# A nanobody against a Flavobacterium RelE/ParE family toxin

The target is a RelE/ParE family toxin from a type II toxin-antitoxin system in an unclassified Flavobacterium. The binding site combines a strand near its N-terminus with helical surfaces bearing hydrophobic side chains and several lysines. All structures and effects on binding here come from computational prediction, not laboratory measurement.

Target sequence: MKIKFSKIAQLEYEEIIYYLYDNFGKEKATKFSDLLKQNLKQVKQFPESFSFFQNTDKRKFMVNPYITVIYYVNKDLECVEILNFWFNRSNPEVLLQHL

Starting nanobody, 121 residues: QVQLQESGGGLVQAGGSLRLSCAASGRTSSIDNMGWFRQAPGKEREFVAAIDRTRIVTNYADSVKGRFTISRDNAKNTVYLQMNSLKPEDTAVYYCAAAREITDDDDYQYWGQGTQVTVSS

Structure prediction before any mutation:
């Protein structure tokens, strides 16, 4: 399957990279990106291997203990849609309004 | 709908330096990752280096770490490869590549024509 990022997911990814770089340095930011790419490789091969997010038809995986990726398996388009990056301790209600 | 044009290749003696450039044109606003690959005669194309849109995340093949530096000017839609301490083993055609999505090395959609780098002993 192909991977596609929503515009908001792309912006959230870049904000996370800038945050990690500014606060913890380049190695931490690069490690986050590398872990994300490992997860994306697994999702491309096994799109339905991760659990559902709340009571939605969207799925999730953790990149690290702090950051979760929300995605949707679009079988008609044969793609995995990366919808959002979510901080694990954030209130999910704001995110759910946009799913 | 993205065109990539490499430049800066040539002949250099071992221990020397070269700087490759790759200018992207067309619908460049969607490009996230840009990178360099190389192919020596009789070998498969191999990854060299990549840089993302933030310019913070960079990746290098082990064989070039510490000698090559990738950089990117987003205003010019141009990626650069500074190659120092060149070795005969670095002799190859170097290809610029671009991807629309955050990706590993498997998923580059746009490719340049290549530029020859020859490192003599």

Numbering is sequential along each chain rather than by an antibody scheme. Mutations are always in the binder, whose binding loops are CDR1, CDR2 and CDR3. Each variant is built on the running best and compared with it, and its mutations carry forward only if it takes that place.

## The helical face and neighbouring strand

Do Asp32Asn, Val57Ile, Ile102Val and Thr103Val confer improved recognition of the target?

Result: Yes, predicted recognition improves, and this becomes the running best. In CDR1, Asn32 gives up a hydrogen bond to target Gln10 but removes a negative charge near Glu14. The longer Ile57 in CDR2 adds target Ala29 to its contacts with Ile17 and Ser33. In CDR3, Val102 loses target Lys37, while Val103 packs against Phe5, Leu36, Lys37 and Leu40. Less repulsion and more hydrophobic contact may both contribute.

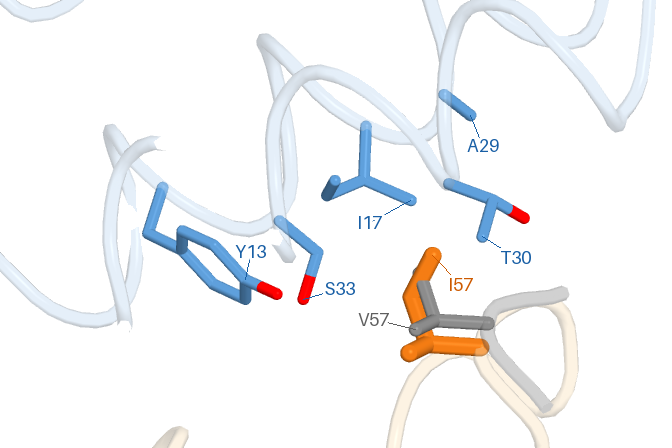
Val57Ile near target Ile17, Ala29 and Ser33, with the old side chain gray, the new one orange and target residues blue. Only one of the repeated predictions is pictured each time, with dashes for its possible hydrogen bonds; the description keeps to bonds found in a majority of the models.

What happens to binding with Glu101Tyr, Asp105Pro and Gln109Glu?

Result: It is predicted to improve, making this the running best. Glu101 lay against target Lys4 and hydrogen-bonded to the Phe5 backbone. Tyr101 instead spans target Ile3, Phe5, Lys37 and Leu40, a largely hydrophobic patch suited to a ring. Pro105 gives up a salt bridge to target Lys37, and Glu109 makes no lasting contact. Tyrosine is a plausible source of the gain, though it is not tested alone.

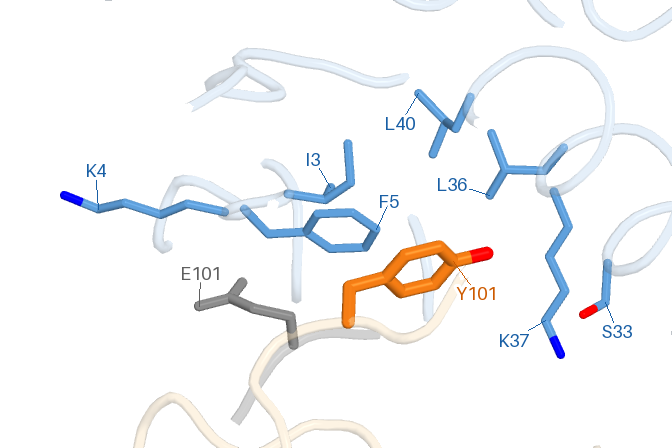
Glu101Tyr among target Ile3, Phe5, Lys37 and Leu40.

Does the variant with Asp52Ile, Thr54Leu, Ile56Tyr and Asn59Tyr enhance binding?

Result: No, predicted binding falls sharply, and no reliable pose emerges. In the running best, Asp52 hydrogen-bonds to target Tyr13, while Thr54 and Ile56 both rest on target Ile17 and Tyr18. Isoleucine cannot supply that hydrogen bond, and larger neighbours may crowd CDR2.

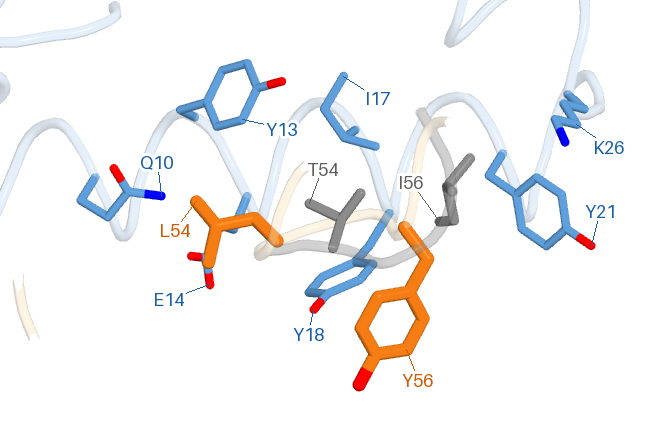
Thr54Leu and Ile56Tyr laid onto the earlier pose, near target Glu14, Ile17, Tyr18 and Tyr21.

Do Asn32Arg, Thr58Ala, Tyr101Ala and Asp104Ser damage binding?

Result: They do; modelled binding suffers badly and the binder shifts. Asn32 hydrogen-bonds to target Gln10 in the running best, whereas arginine only packs there. Ala58 loses a hydrogen bond to target Lys26, Ser104 loses a salt bridge to Lys44, and Ala101 retains only Phe5. The losses are too widespread to blame on one mutation.

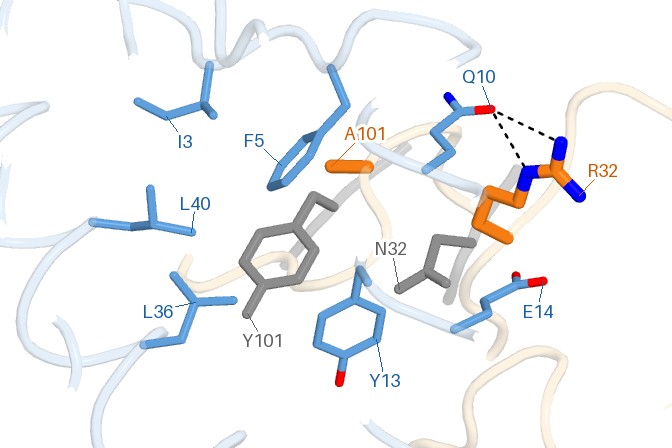
Tyr101Ala and Asn32Arg with target Ile3, Phe5, Gln10 and Leu40.

Do Asn32Leu, Ile57Val and Val103Thr improve recognition?

Result: No; predicted recognition is essentially unaffected. Leu32 trades the hydrogen bond to target Gln10 for packing on Gln10 and Phe5, and Val57 no longer reaches Ala29. Thr103, similar in shape to valine, keeps its contacts with target Leu40, Lys41 and Lys44 and adds a hydrogen bond to Lys44. Gains and losses may cancel.

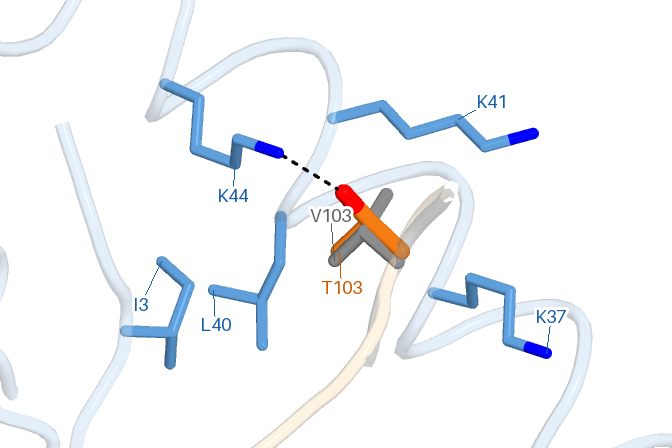
Val103Thr beside target Lys37, Leu40, Lys41 and Lys44.

What happens to binding with Ile56Tyr, Val102Glu and Asp107Asn?

Result: It is predicted to get much weaker, with a shifted pose. Tyr56 meets the same target residues as isoleucine: Ile17, Tyr18 and Tyr21. Glu102 only grazes the target strand, and neutral Asn107 loses the salt bridge to Lys44. Hydrogen bonds to target Gln10 and Tyr13 also disappear, so the disturbance extends beyond the mutated positions.

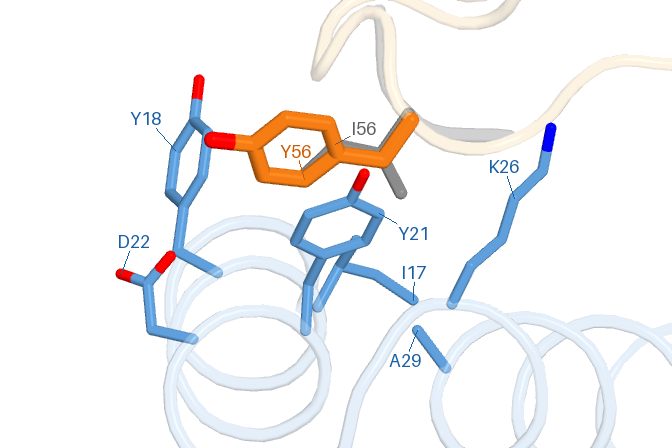
Ile56Tyr against target Ile17, Tyr18 and Tyr21.

## CDR3 and the patch around target Leu40

Does the variant with Ile57Val, Arg100Val, Tyr101Glu and Val103Ser enhance binding?

Result: No, it greatly reduces predicted binding. Glu101 recovers its hydrogen bond to the target Phe5 backbone but gives up the ring's broad packing. Ser103 loses target Leu40, Lys41 and Lys44, and Val100 loses a faint contact with the strand. Since Ile57Val also appears in a variant that holds level, the CDR3 mutations are likelier causes.

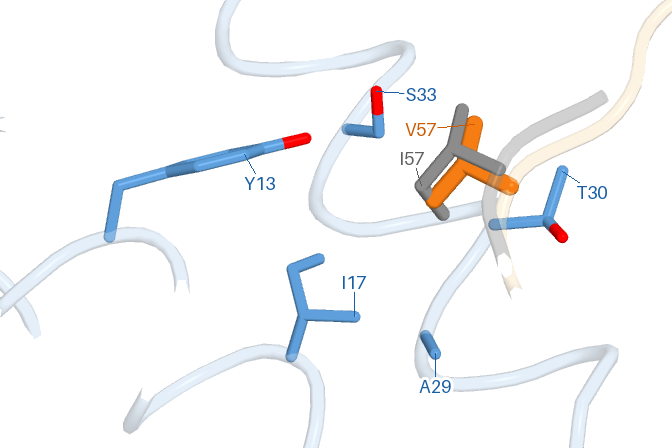
Ile57Val beside target Ile17, Ala29 and Ser33.

Do Ile57Val, Tyr101Asp, Val102Ile and Val103Gly damage binding?

Result: They do; computed binding suffers severely. Asp101 hydrogen-bonds to the target Phe5 backbone, and Gly103, with no side chain, scarcely meets Leu40. Ile102 gains packing on target Phe5 and Tyr13, but this apparently cannot make up for stripping hydrophobic surface from both its neighbours.

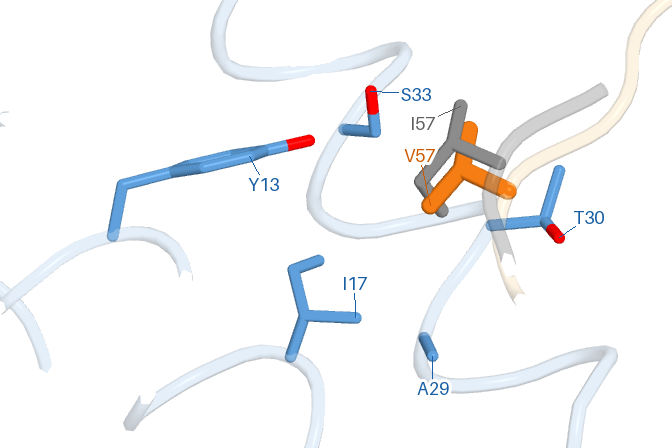
Ile57Val with target Tyr13, Ile17, Ala29 and Ser33.

## CDR2 and the helices around target Ile17

Do Ile57Pro, Thr58Ser and Asp104Gly improve recognition?

Result: No, predicted recognition worsens greatly, and the binder cannot be placed with confidence. Proline may distort the backbone where Ile57 meets target Ile17. Serine keeps a hydroxyl that could reach target Lys26, but glycine removes the charge that paired with Lys44.

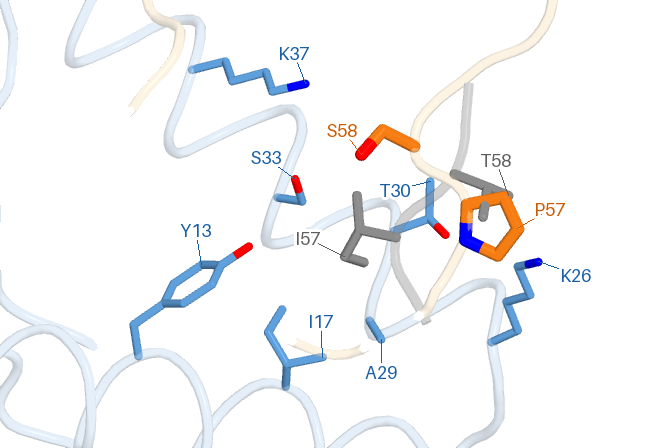
Ile57Pro and Thr58Ser laid onto the earlier pose, near target Ile17, Lys26, Ala29 and Ser33.

What happens to binding with Ile56Gln, Ile57Asp, Tyr101Phe and Val102Ile?

Result: It is expected to get far weaker, with no dependable pose. Both isoleucines covering target Ile17 become polar, and burying the charge of Asp57 there would be costly. The CDR3 mutations are chemically milder, so this says little about whether position 101 needs its hydroxyl.

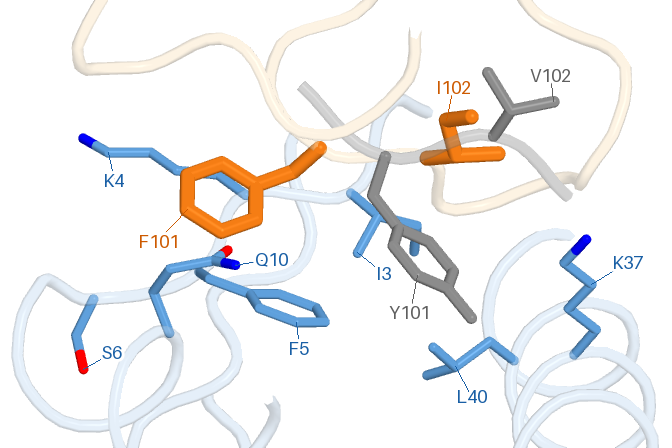
Tyr101Phe and Val102Ile laid onto the earlier pose, near target Ile3, Phe5, Lys37 and Leu40.

Does the variant with Asp52Phe, Thr54Ile, Ile57His and Val102Gln enhance binding?

Result: No, predicted binding drops steeply, and the pose is uncertain. Phe52 cannot replace aspartate's hydrogen bond to target Tyr13, and His57 brings a polar ring where an aliphatic chain met Ile17 and Ala29. Both may fit poorly, though neither is isolated.

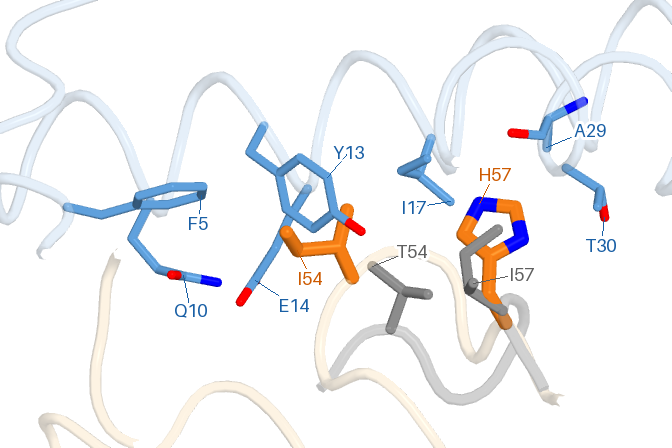
Thr54Ile and Ile57His laid onto the earlier pose, near target Glu14, Ile17 and Ala29.

Do Asn32Tyr, Thr54His, Val103Tyr and Asp107Thr damage binding?

Result: They do; modelled binding suffers heavily and the pose moves. His54 hydrogen-bonds to target Tyr18 but loses Glu14 and Ile17. Tyr32 leaves target Gln10 for Glu14, and Tyr103 packs only on Lys37. Binder Asp106 pairs with target Lys44 as Thr107 loses that bridge. The added rings may be too bulky for the previous fit.

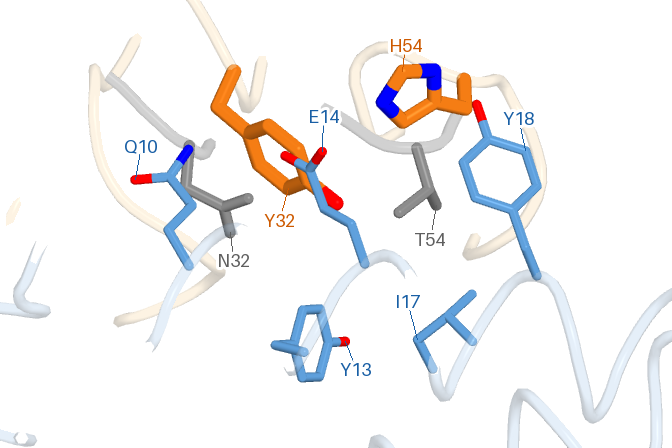
Thr54His and Asn32Tyr near target Gln10, Glu14, Ile17 and Tyr18.

## The strand edge and the helical contacts

Do Ser30Gly, Arg100Tyr and Asp106Ser improve recognition?

Result: No; computed recognition stays about the same. Position 30 has no stable contact before or after, and Tyr100, like arginine, only brushes the target strand. Ser106 loses a backbone hydrogen bond to target Lys2, while binder Glu109 gains a salt bridge to that lysine, perhaps an even exchange.

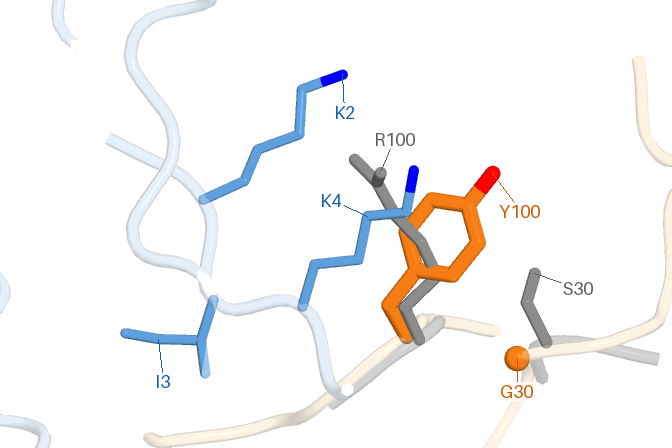
Arg100Tyr and Ser30Gly with target Lys2, Ile3 and Lys4.

What happens to binding with Asp52Asn, Thr54Lys and Asn59Pro?

Result: It is predicted to weaken drastically, leaving no trustworthy pose. Asn52 could still hydrogen-bond to target Tyr13, and Lys54 might seem a good partner for Glu14. However, lysine is much longer than the threonine lying against target Ile17 and Tyr18, and Pro59 may disrupt the binder's backbone.

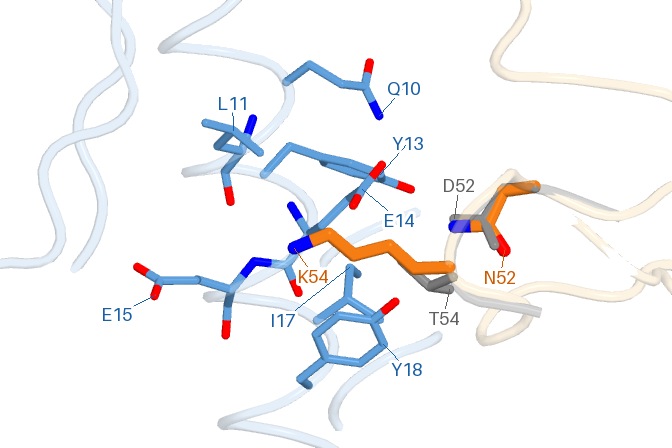
Thr54Lys and Asp52Asn laid onto the earlier pose, near target Tyr13, Glu14, Ile17 and Tyr18.

Does the variant with Ile57Val, Arg100Tyr, Val103Ile and Asp104Asn enhance binding?

Result: No, it reduces predicted binding. Asn104 loses the salt bridge to target Lys44, and Ile103 moves from Lys41 and Lys44 toward Leu36 and Lys37. Binder Tyr101 loses target Ile3 and Lys37, and Asp52 loses its bond to Tyr13. Val57 and Tyr100 each occur in variants that hold level, which points tentatively to positions 103 and 104.

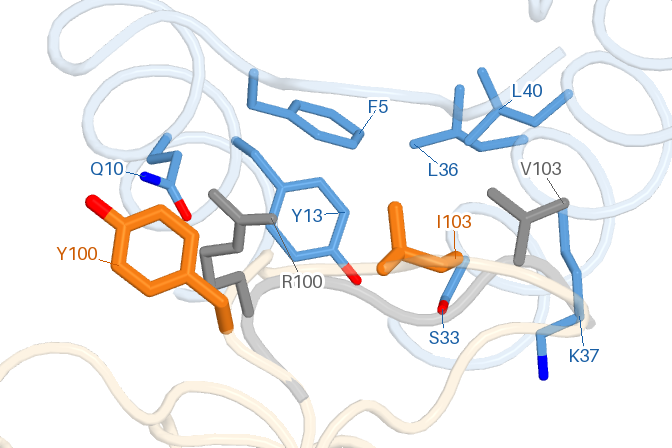
Val103Ile and Arg100Tyr, with the old binder laid onto the new pose, near target Gln10, Leu36, Lys37 and Leu40.

Do Asn33Asp, Arg55Gly, Arg100Tyr and Asp106Ser damage binding?

Result: They don't; predicted binding improves, and this becomes the running best. Tyr100 now packs against target Lys2 and Lys4, whose long carbon chains suit a ring, and binder Tyr101 gains target Leu36. Asp33 lightly touches target Lys37, while Gly55 has no steady partner. Arg100Tyr and Asp106Ser bring no gain alongside Ser30Gly, so Asp33 or Gly55 may matter, perhaps by making the binder less positive toward this lysine-rich site.

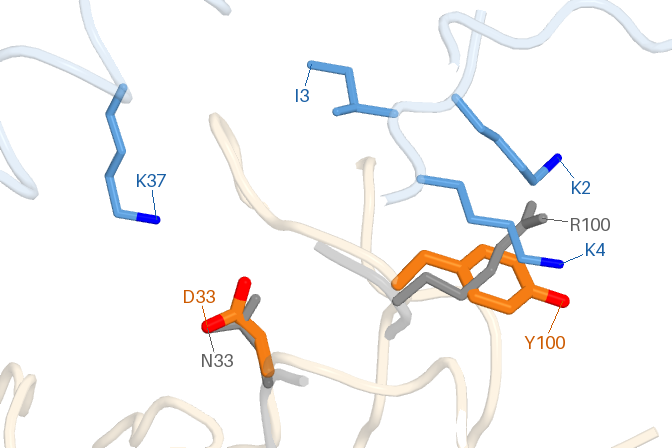
Arg100Tyr and Asn33Asp with target Lys2, Ile3, Lys4 and Lys37.

Do Ser30Gly, Asp52Phe, Ile57Phe and Val103Ala improve recognition?

Result: No, predicted recognition is far worse, and no convincing pose is found. Phe52 again removes the hydrogen-bond partner of target Tyr13, Phe57 may be too large beside Ile17 and Ala29, and Ala103 offers less surface to Leu40.

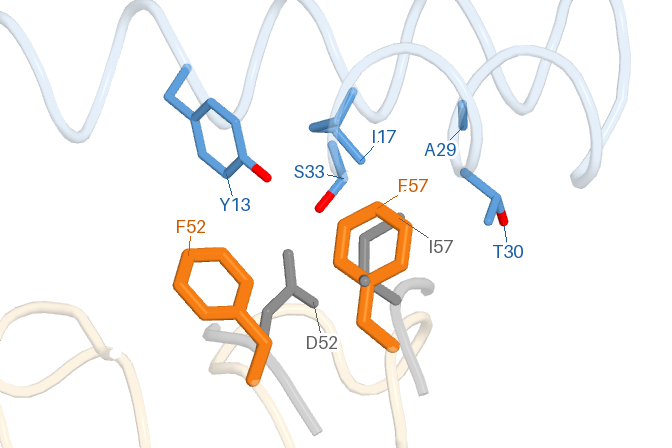
Ile57Phe and Asp52Phe laid onto the earlier pose, near target Tyr13, Ile17, Ala29 and Ser33.

What happens to binding with Asn32Ser, Thr54Asp and Tyr101Trp?

Result: It gets much weaker in the prediction. Ser32 loses the hydrogen bond to target Gln10, and Asp54 places a negative charge near Glu14 while losing Ile17. Trp101 reaches target Gln10 and Tyr13 but gives up Ile3, Leu36 and Lys37. Charge repulsion and a repositioned ring may both contribute.

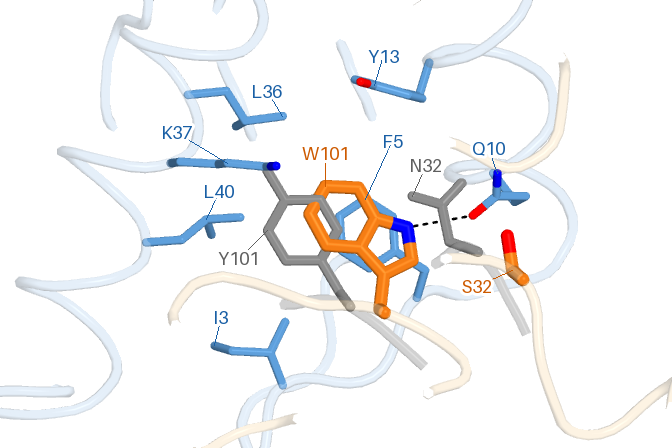
Tyr101Trp and Asn32Ser among target Ile3, Phe5, Gln10, Tyr13 and Leu40.

Does the variant with Ser30Asp, Ile56Gly, Tyr100Val and Ser106Asp enhance binding?

Result: No, it lowers modelled binding. Gly56 gives up isoleucine's packing on target Ile17, Tyr18 and Tyr21, and Val100 only skims the strand where tyrosine lay against Lys2 and Lys4. Neither new aspartate finds a firm partner. Lost packing is the likeliest explanation.

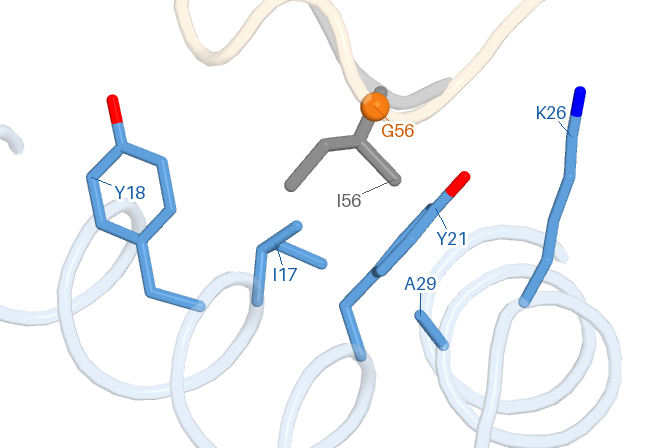
Ile56Gly beside target Ile17, Tyr18 and Tyr21.

## The whole interface

The overall best is the variant that introduces Asn33Asp, Arg55Gly, Arg100Tyr and Asp106Ser. It also carries Asp32Asn, Val57Ile, Glu101Tyr, Ile102Val, Thr103Val, Asp105Pro and Gln109Glu. It is predicted to bind far better than the starting nanobody, with a confidently modelled interface.

Final sequence: QVQLQESGGGLVQAGGSLRLSCAASGRTSSINDMGWFRQAPGKEREFVAAIDRTGIITNYADSVKGRFTISRDNAKNTVYLQMNSLKPEDTAVYYCAAAYYVVDPSDYEYWGQGTQVTVSS

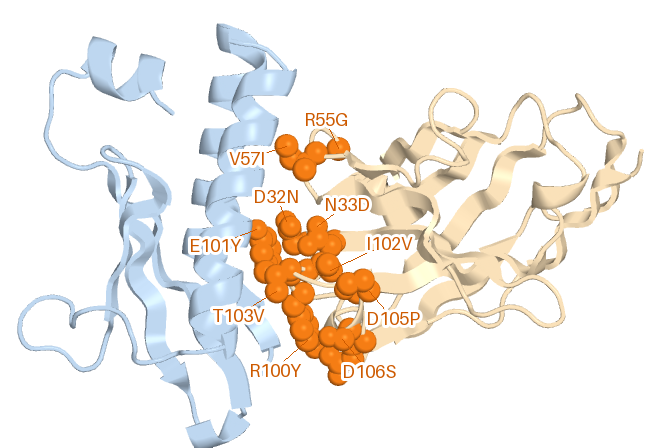
The final complex, with the target pale blue, the binder pale orange and side chains that differ from the start as orange spheres.

The predictions favor hydrophobic cover in two regions, although grouped mutations make each individual preference an inference. Around target Ile17, CDR2 does best with compact Thr54 and aliphatic Ile56 and Ile57, with valine apparently tolerated at 57. Around target Phe5 and Leu40, CDR3 does best with Tyr101 and a small branched residue at 103, valine or possibly threonine. Binder Tyr100 extends this cover to target Lys2 and Lys4.

Polar contacts complete the favored arrangement. Binder Asn32, Asp52 and Thr58 hydrogen-bond to target Gln10, Tyr13 and Lys26, respectively. Binder Arg53 pairs with target Glu14, Asp104 and Asp107 with target Lys44, and Glu109 with target Lys2.

The predictions argue against acidic residues facing target Glu14, rings or prolines in CDR2, and replacing binder Asp52 or the aspartates that meet target Lys44. They also disfavor small or acidic side chains at binder position 101, and either very small or bulky ones at 103.